# Tuning an antibody Fv against a bacterial DUF3303 protein

How do you cover a surface that mixes exposed hydrophobic side chains with charges of both signs? That was the problem posed by this bacterial DUF3303 domain-containing protein. Its helices presented alanines and aromatics among glutamates, while neighbouring loops offered arginines and backbone groups available for hydrogen bonding.

Target sequence: MASYQLRWKTEPGLRGLSCSGFEAVEIPQAGPANEGRVVVEFASEVERDAVLRQLEEAFGAQRFSNNAAAFETVKAYVVEWAAKRSG

Starting Fv: VH: QVQLQQSAAELARPGASVKMSCKASGYDFTFNFMHWVKQRPGQGLEWIGYIFPVVNVIEYNQNFKDKTTLTADKSSSTAYMQLNSLTSEDSAVYYCAREPMFGRIDYWGQGTLVTVSA VL: DIVLTQSPASLAVSLGQRATISCRASESVRGKRKNYLNWFQQTPGQPPKLLIYGASNLESGVPARFSGSGSGTDFSLNIHPMEEDDTAMYFCQQSYKLPLTFGGGTKLEIK

This is the structural model for those sequences.
Amino acid sequence: MASYQLRWKTEPGLRGLSCSGFEAVEIPQAGPANEGRVVVEFASEVERDAVLRQLEEAFGAQRFSNNAAAFETVKAYVVEWAAKRSG
Amino acid sequence: QVQLQQSAAELARPGASVKMSCKASGYDFTFNFMHWVKQRPGQGLEWIGYIFPVVNVIEYNQNFKDKTTLTADKSSSTAYMQLNSLTSEDSAVYYCAREPMFGRIDYWGQGTLVTVSA
Amino acid sequence: DIVLTQSPASLAVSLGQRATISCRASESVRGKRKNYLNWFQQTPGQPPKLLIYGASNLESGVPARFSGSGSGTDFSLNIHPMEEDDTAMYFCQQSYKLPLTFGGGTKLEIK
Repeated sequence: MASYQLRWKTEPGLRGLSCSGFEAVEIPQAGPANEGRVVVEFASEVERDAVLRQLEEAFGAQRFSNNAAAFETVKAYVVEWAAKRSG
Repeated sequence: QVQLQQSAAELARPGASVKMSCKASGYDFTFNFMHWVKQRPGQGLEWIGYIFPVVNVIEYNQNFKDKTTLTADKSSSTAYMQLNSLTSEDSAVYYCAREPMFGRIDYWGQGTLVTVSA
Repeated sequence: DIVLTQSPASLAVSLGQRATISCRASESVRGKRKNYLNWFQQTPGQPPKLLIYGASNLESGVPARFSGSGSGTDFSLNIHPMEEDDTAMYFCQQSYKLPLTFGGGTKLEIK
């Protein structure tokens, strides 16, 4: 298990916000207001990269009316994924 | 076995409110999107909004923003929709429908018929 | 709003033949990797049933005679061979942008 900070950005569109640019960094960093962040552990780089792809597919649609909704939804998804893996 | 059991048909007068329920079983209610959809007789399907219960994120179709209130009770795995200030235009079948992710809306409740008459 | 225009509005197909239903979106419903376009079947008095998701993915338990194709703005649902149980309304639906929207429907029946 290795700890990463997942990061992503909200992208404004005509009919809502989407999430994109999902990446994982080993050292937590501050970022701009339009960037979501959550700390998560992965068992391997293969698992990490698969989760990053799933997040991009899950949240690439313009489904949020504001940044807080987007950040809380993605964070909850990652936290729940991590909890189910360990359970 | 995913199931969405909706509450019984409602008969209401104009100006009243109704609150219907959608009880989920066979999956993790809190970590799935729940959509609500309206269908009037002989007409198409109209998306009302969704709720994501784990974080209480709610999105409405603007046409329903002043008409509807979506809530969820995580402890009972039940989603609710309240319709306010009823008119004859609100007479329809209302469906709840699950989305696990990716825009895939895979399971629907049986529908709740609302009839608004003077 | 993204308008989904289905054609034809109604279609009669002989048993064993191919039925083709089209759906045109007023804007692209394709994200980076996938199309957010679903197909539903609805028989009278029943809720919609998911047939196809992501434009071309067959939902589990749906017969292989159903297939979907297309990308971006132009999509098709194909039924081959046509069977008696396929008499129903069919709707396309997009999940790419708020508000989520449905096509006007296509009534399919046996000729």

All structures and binding outcomes here were computed, and none was measured in an assay. Numbering is sequential along each chain. Binder residues are marked heavy or light, and each mutant was compared with the reference, meaning the best design up to that point.

## Heavy Val54Lys

In silico, heavy Val54Lys improved affinity over the starting design. This CDR-H2 position only grazed target Ala76, whether valine or lysine, so the contacts did not explain the gain. A positive charge may have suited the acidic helix nearby, but no new salt bridge appeared. The mutant became the reference.

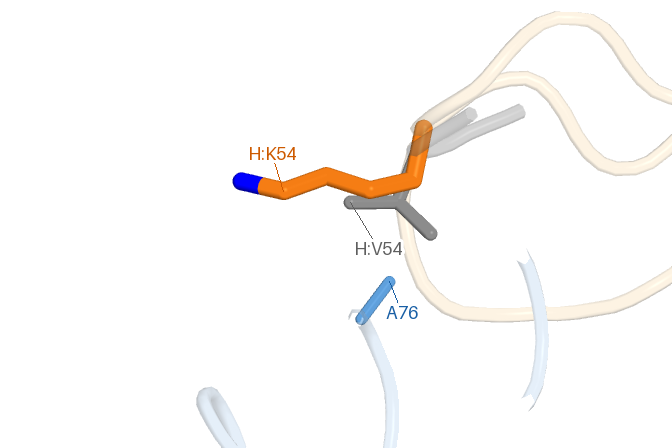
Heavy Val54Lys beside target Ala76, with the old side chain gray, the new one orange and target residues blue. These views use one predicted model apiece and draw its polar contacts as dashes; the text counts only contacts that most of the models share.

## Heavy Phe52Asn

The predicted effect of heavy Phe52Asn on affinity was detrimental. The CDR-H2 phenylalanine had rested against target Thr73, whereas asparagine only brushed Thr73 and Tyr77. New contacts elsewhere, including heavy Phe33 against target Arg63, apparently could not make up for losing the nonpolar ring.

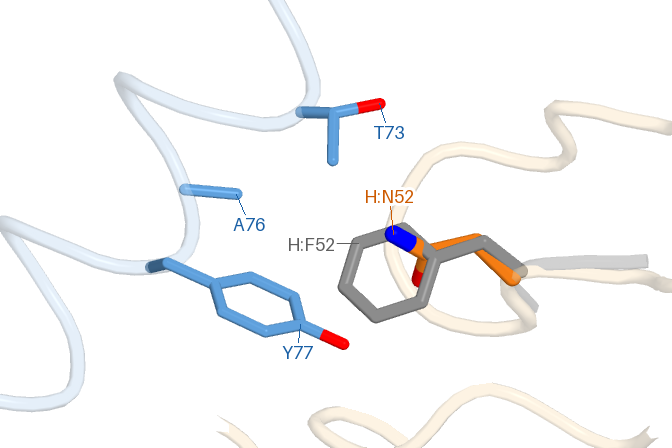
Heavy Phe52Asn with target Thr73, Ala76 and Tyr77.

## Heavy Tyr50Arg

Against the reference, heavy Tyr50Arg was predicted to bind far more weakly. The CDR-H2 tyrosine had hydrogen-bonded to the backbone of target Arg63. The mutant could not be placed on the target reliably, so there were no new contacts to interpret. Repulsion between the two arginines was a plausible cause.

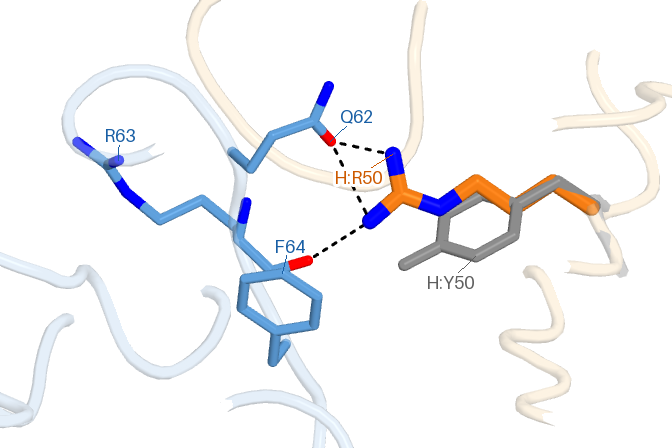
Heavy Tyr50Arg with target Gln62, Arg63 and Phe64.

## Light Tyr96Val

Light Tyr96Val was flagged for a predicted loss of affinity. Valine preserved this CDR-L3 residue's backbone hydrogen bond with target Gln62, which needs no particular side chain, but lost the ring's contact with Ala61. That packing may have contributed in this background.

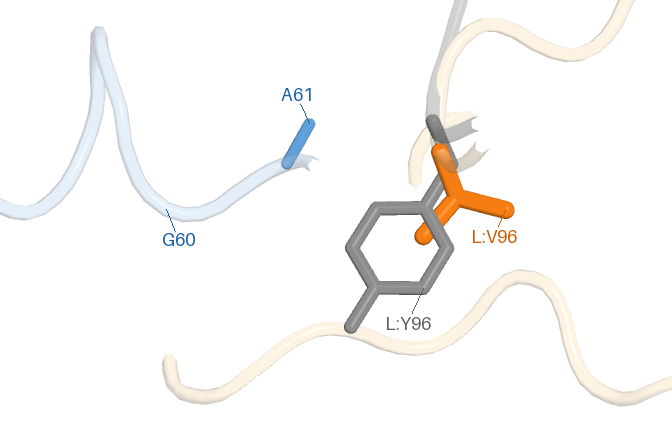
Light Tyr96Val with target Gly60 and Ala61.

## Heavy Tyr50Gly

Given heavy Tyr50Gly, the Fv was expected to bind about as well as the reference. Glycine gave up the hydrogen bond to target Arg63 and made no lasting contact of its own. That bond therefore seemed dispensable, suggesting that arginine had failed through what it introduced. The reference kept its tyrosine.

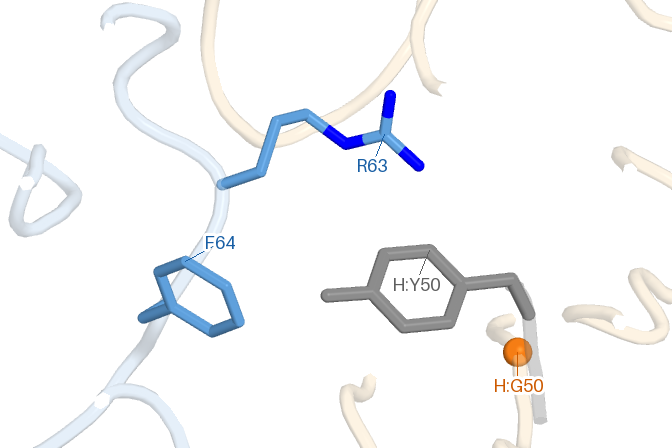
Heavy Tyr50Gly with target Arg63 and Phe64.

## Light Arg33Trp

With light Arg33Trp, modelled binding held steady. The CDR-L1 arginine had only skimmed target Glu56 and Glu57. Tryptophan lay against both and against Arg53, while light Lys32 also settled onto Glu56. Covering charged residues with a large ring may have cost as much in lost hydration as it returned in packing, and the mutation was not kept.

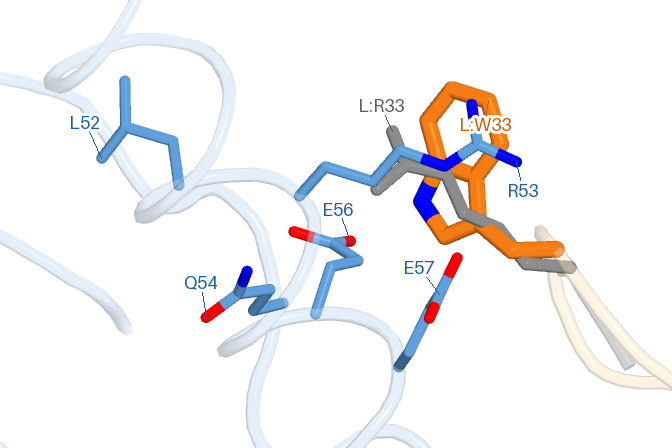
Light Arg33Trp with target Arg53, Glu56, Glu57 and their neighbours.

## Heavy Phe52Asp

The heavy Phe52Asp mutant's computed affinity declined relative to the reference. Like asparagine, aspartate made only glancing contact with target Thr73. Heavy Phe31 also traded target Ala76 for Trp81. Since the neutral amide had lost ground too, the missing ring was a likelier common cause than the charge.

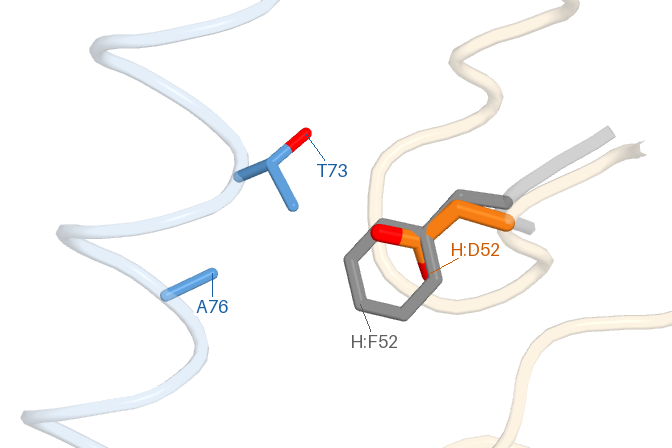
Heavy Phe52Asp with target Thr73 and Ala76.

## Heavy Tyr50Trp

Heavy Tyr50Trp had a detrimental effect on predicted affinity. The indole leaned on target Phe64, but the hydrogen bond to Arg63 disappeared. Glycine had lost that bond without penalty, so awkward bulk was the more plausible explanation.

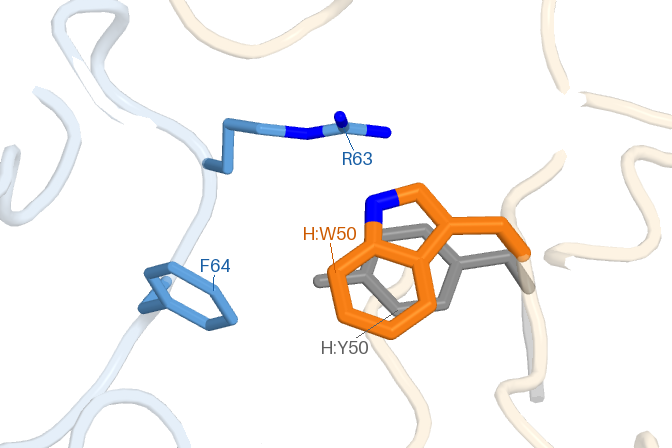
Heavy Tyr50Trp with target Arg63 and Phe64.

## Light Lys97Gly

Compared with the reference, light Lys97Gly came out stronger in the prediction. The CDR-L3 lysine had packed against target Gln62, but its positive charge sat close to Arg15. Glycine made only faint contact with either. Meanwhile, light Ile2 met target Arg15, light Tyr96 gained a hydrogen bond to Gln62, and heavy Phe33 reached Arg63.

Relief of charge repulsion probably helped, though glycine's flexibility could also have let the loop settle. This mutant became the reference, carrying heavy Val54Lys with it.

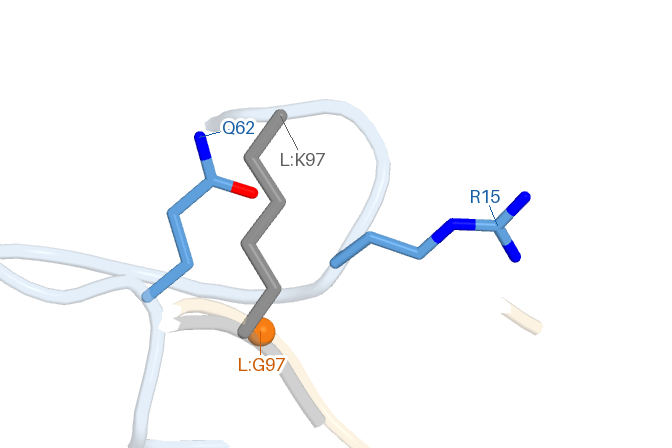
Light Lys97Gly with target Arg15 and Gln62.

## Light Tyr36Glu

Light Tyr36Glu registered as a likely neutral change in predicted affinity. In CDR-L1, glutamate retained the contact with target Ala61 but lost tyrosine's hydrogen bond to the Glu57 backbone. Heavy-chain contacts were reshuffled, with heavy Phe102 exchanging target Glu57 for Gln54. The hydrogen bond appeared nonessential, but the reference stayed unchanged.

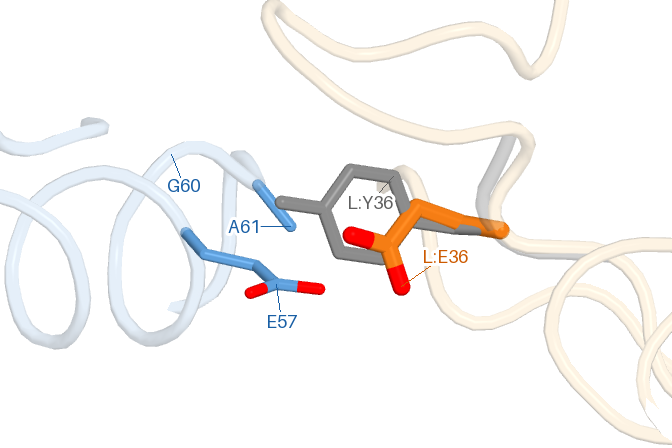
Light Tyr36Glu with target Glu57, Gly60 and Ala61.

## Light Lys32Arg

Carrying light Lys32Arg, the Fv was predicted to bind no differently. The CDR-L1 lysine had been in marginal contact with target Glu56, and arginine formed a salt bridge with it. Exposed ion pairs often yield little because water already solvates both partners well, which may have applied here. Lysine stayed.

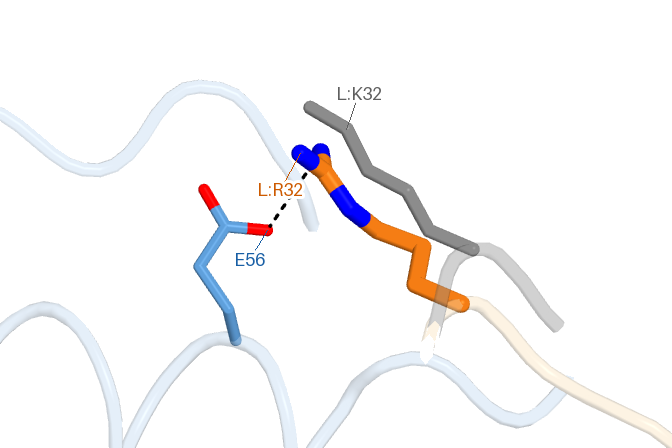
Light Lys32Arg with target Glu56.

## Light Tyr96Thr

With light Tyr96Thr, predicted binding stayed about level. Threonine kept the backbone hydrogen bond with target Gln62, but lost the additional bond to it and the packing against Ala61 and Gln62. Elsewhere, light Lys32 paired with target Glu11, and light Tyr36 met Gly60.

Valine had also lost Ala61, so that contact alone could not explain its decline. Threonine's polarity, the compensating contacts or the newer light Gly97 background might have made the difference. Tyrosine was retained.

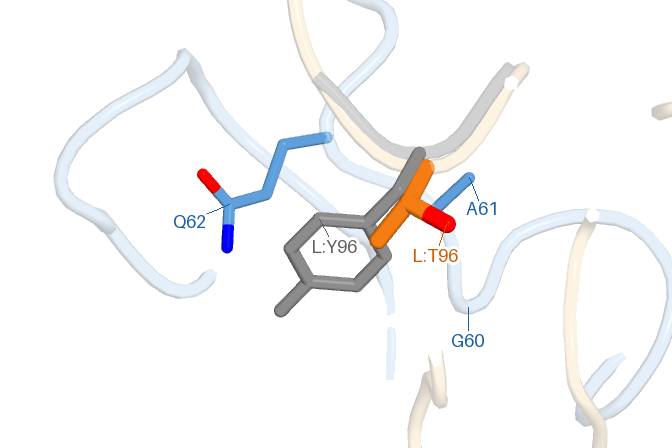
Light Tyr96Thr with target Gly60, Ala61 and Gln62.

## Heavy Phe31Tyr

In silico, heavy Phe31Tyr raised affinity above the reference. The CDR-H1 ring still lay against target Ala76 and Glu80 but left Tyr77. Around it, heavy Asp28 formed a salt bridge with target Lys84, heavy Phe33 reached Phe59, and heavy Phe52 gained Ala76, while some CDR-H3 contacts were lost.

The added hydroxyl made no identified hydrogen bond, so the benefit may have come from this resettling along the helix. The mutant became the reference.

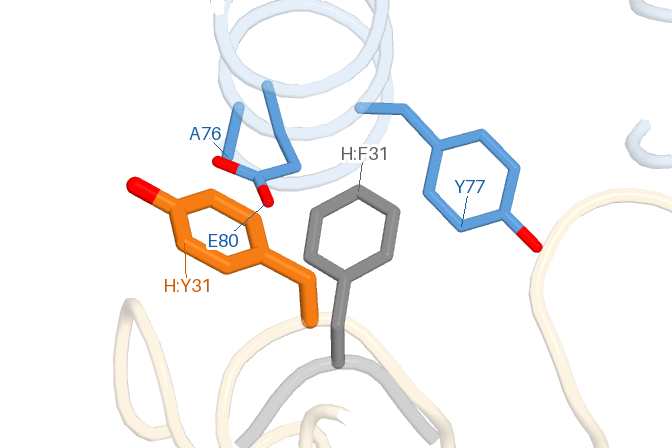
Heavy Phe31Tyr with target Ala76, Tyr77 and Glu80.

## Heavy Met101Arg

The expected effect of heavy Met101Arg on affinity was unfavorable. The CDR-H3 methionine had nestled against target Tyr77 and Glu80. Arginine kept Tyr77 and hydrogen-bonded to it through the backbone, but lost Glu80 and formed no salt bridge. Heavy Phe102 also lost its packing against target Tyr77. An unpaired charge was probably a poor substitute for a flexible, nonpolar side chain.

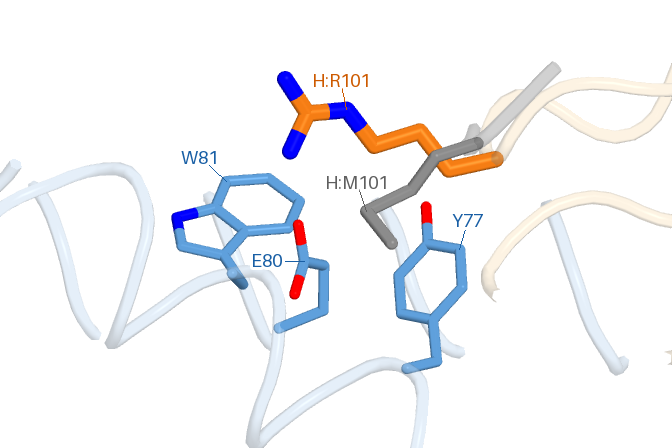
Heavy Met101Arg with target Tyr77, Glu80 and Trp81.

## Heavy Phe52Tyr

Set against the reference, heavy Phe52Tyr gave weaker modelled binding. Phenylalanine by now touched target Thr73, Ala76 and Tyr77, whereas tyrosine kept only Thr73. The salt bridge from heavy Asp28 to target Lys84 also vanished. Aromaticity alone was evidently insufficient, perhaps because the site had neither room nor a partner for a hydroxyl.

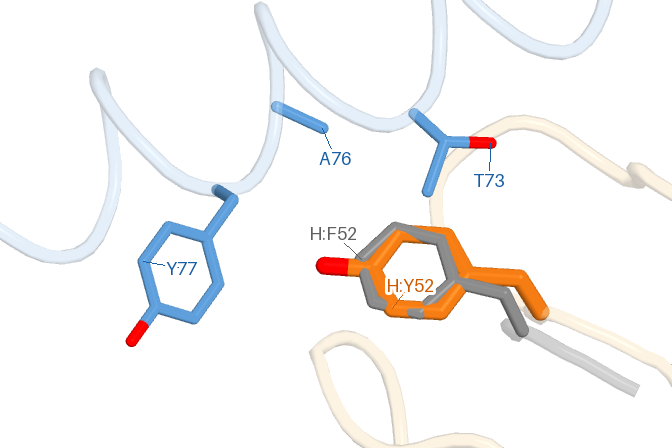
Heavy Phe52Tyr with target Thr73, Ala76 and Tyr77.

## The best design and what this target wants

The best design combined heavy Phe31Tyr/Val54Lys with light Lys97Gly. It was predicted to bind far better than the start, with a confidently modelled interface.

Final Fv: VH: QVQLQQSAAELARPGASVKMSCKASGYDFTYNFMHWVKQRPGQGLEWIGYIFPKVNVIEYNQNFKDKTTLTADKSSSTAYMQLNSLTSEDSAVYYCAREPMFGRIDYWGQGTLVTVSA VL: DIVLTQSPASLAVSLGQRATISCRASESVRGKRKNYLNWFQQTPGQPPKLLIYGASNLESGVPARFSGSGSGTDFSLNIHPMEEDDTAMYFCQQSYGLPLTFGGGTKLEIK

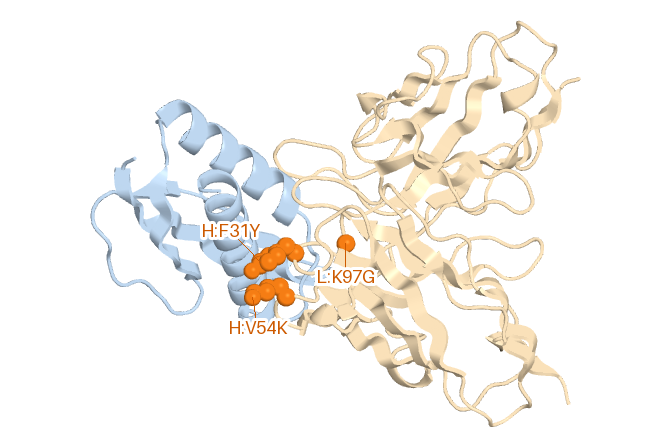
The whole final complex, with the target pale blue, the binder pale orange and side chains that differ from the start as orange spheres.

Along the target helix bearing Thr73, Ala76, Tyr77 and Glu80, the predictions favored close, largely nonpolar packing: phenylalanine at heavy 52, methionine at heavy 101 and tyrosine at heavy 31. Lysine was preferred to valine at the peripheral heavy 54, for reasons that remained unclear.

The target loop from Gln62 to Ser65 was held by backbone hydrogen bonds from light Tyr96 and Leu98, hydrogen bonds from heavy Glu59, and a salt bridge from heavy Glu99 to Arg63. Light Glu27 paired with target Arg15. These last four binder positions were never mutated, so their importance was inferred only from the models.

The predictions favored avoiding positive charge near the target's arginines, with glycine preferred to lysine at light 97 and arginine especially poor at heavy 50. They also disfavored tryptophan at heavy 50, valine at light 96, arginine at heavy 101 and every polar replacement tried at heavy 52. Extra CDR-L1 contact with target Glu56 and Glu57 brought no predicted gain, so charge compatibility and a snug fit on the helix looked like the better priorities.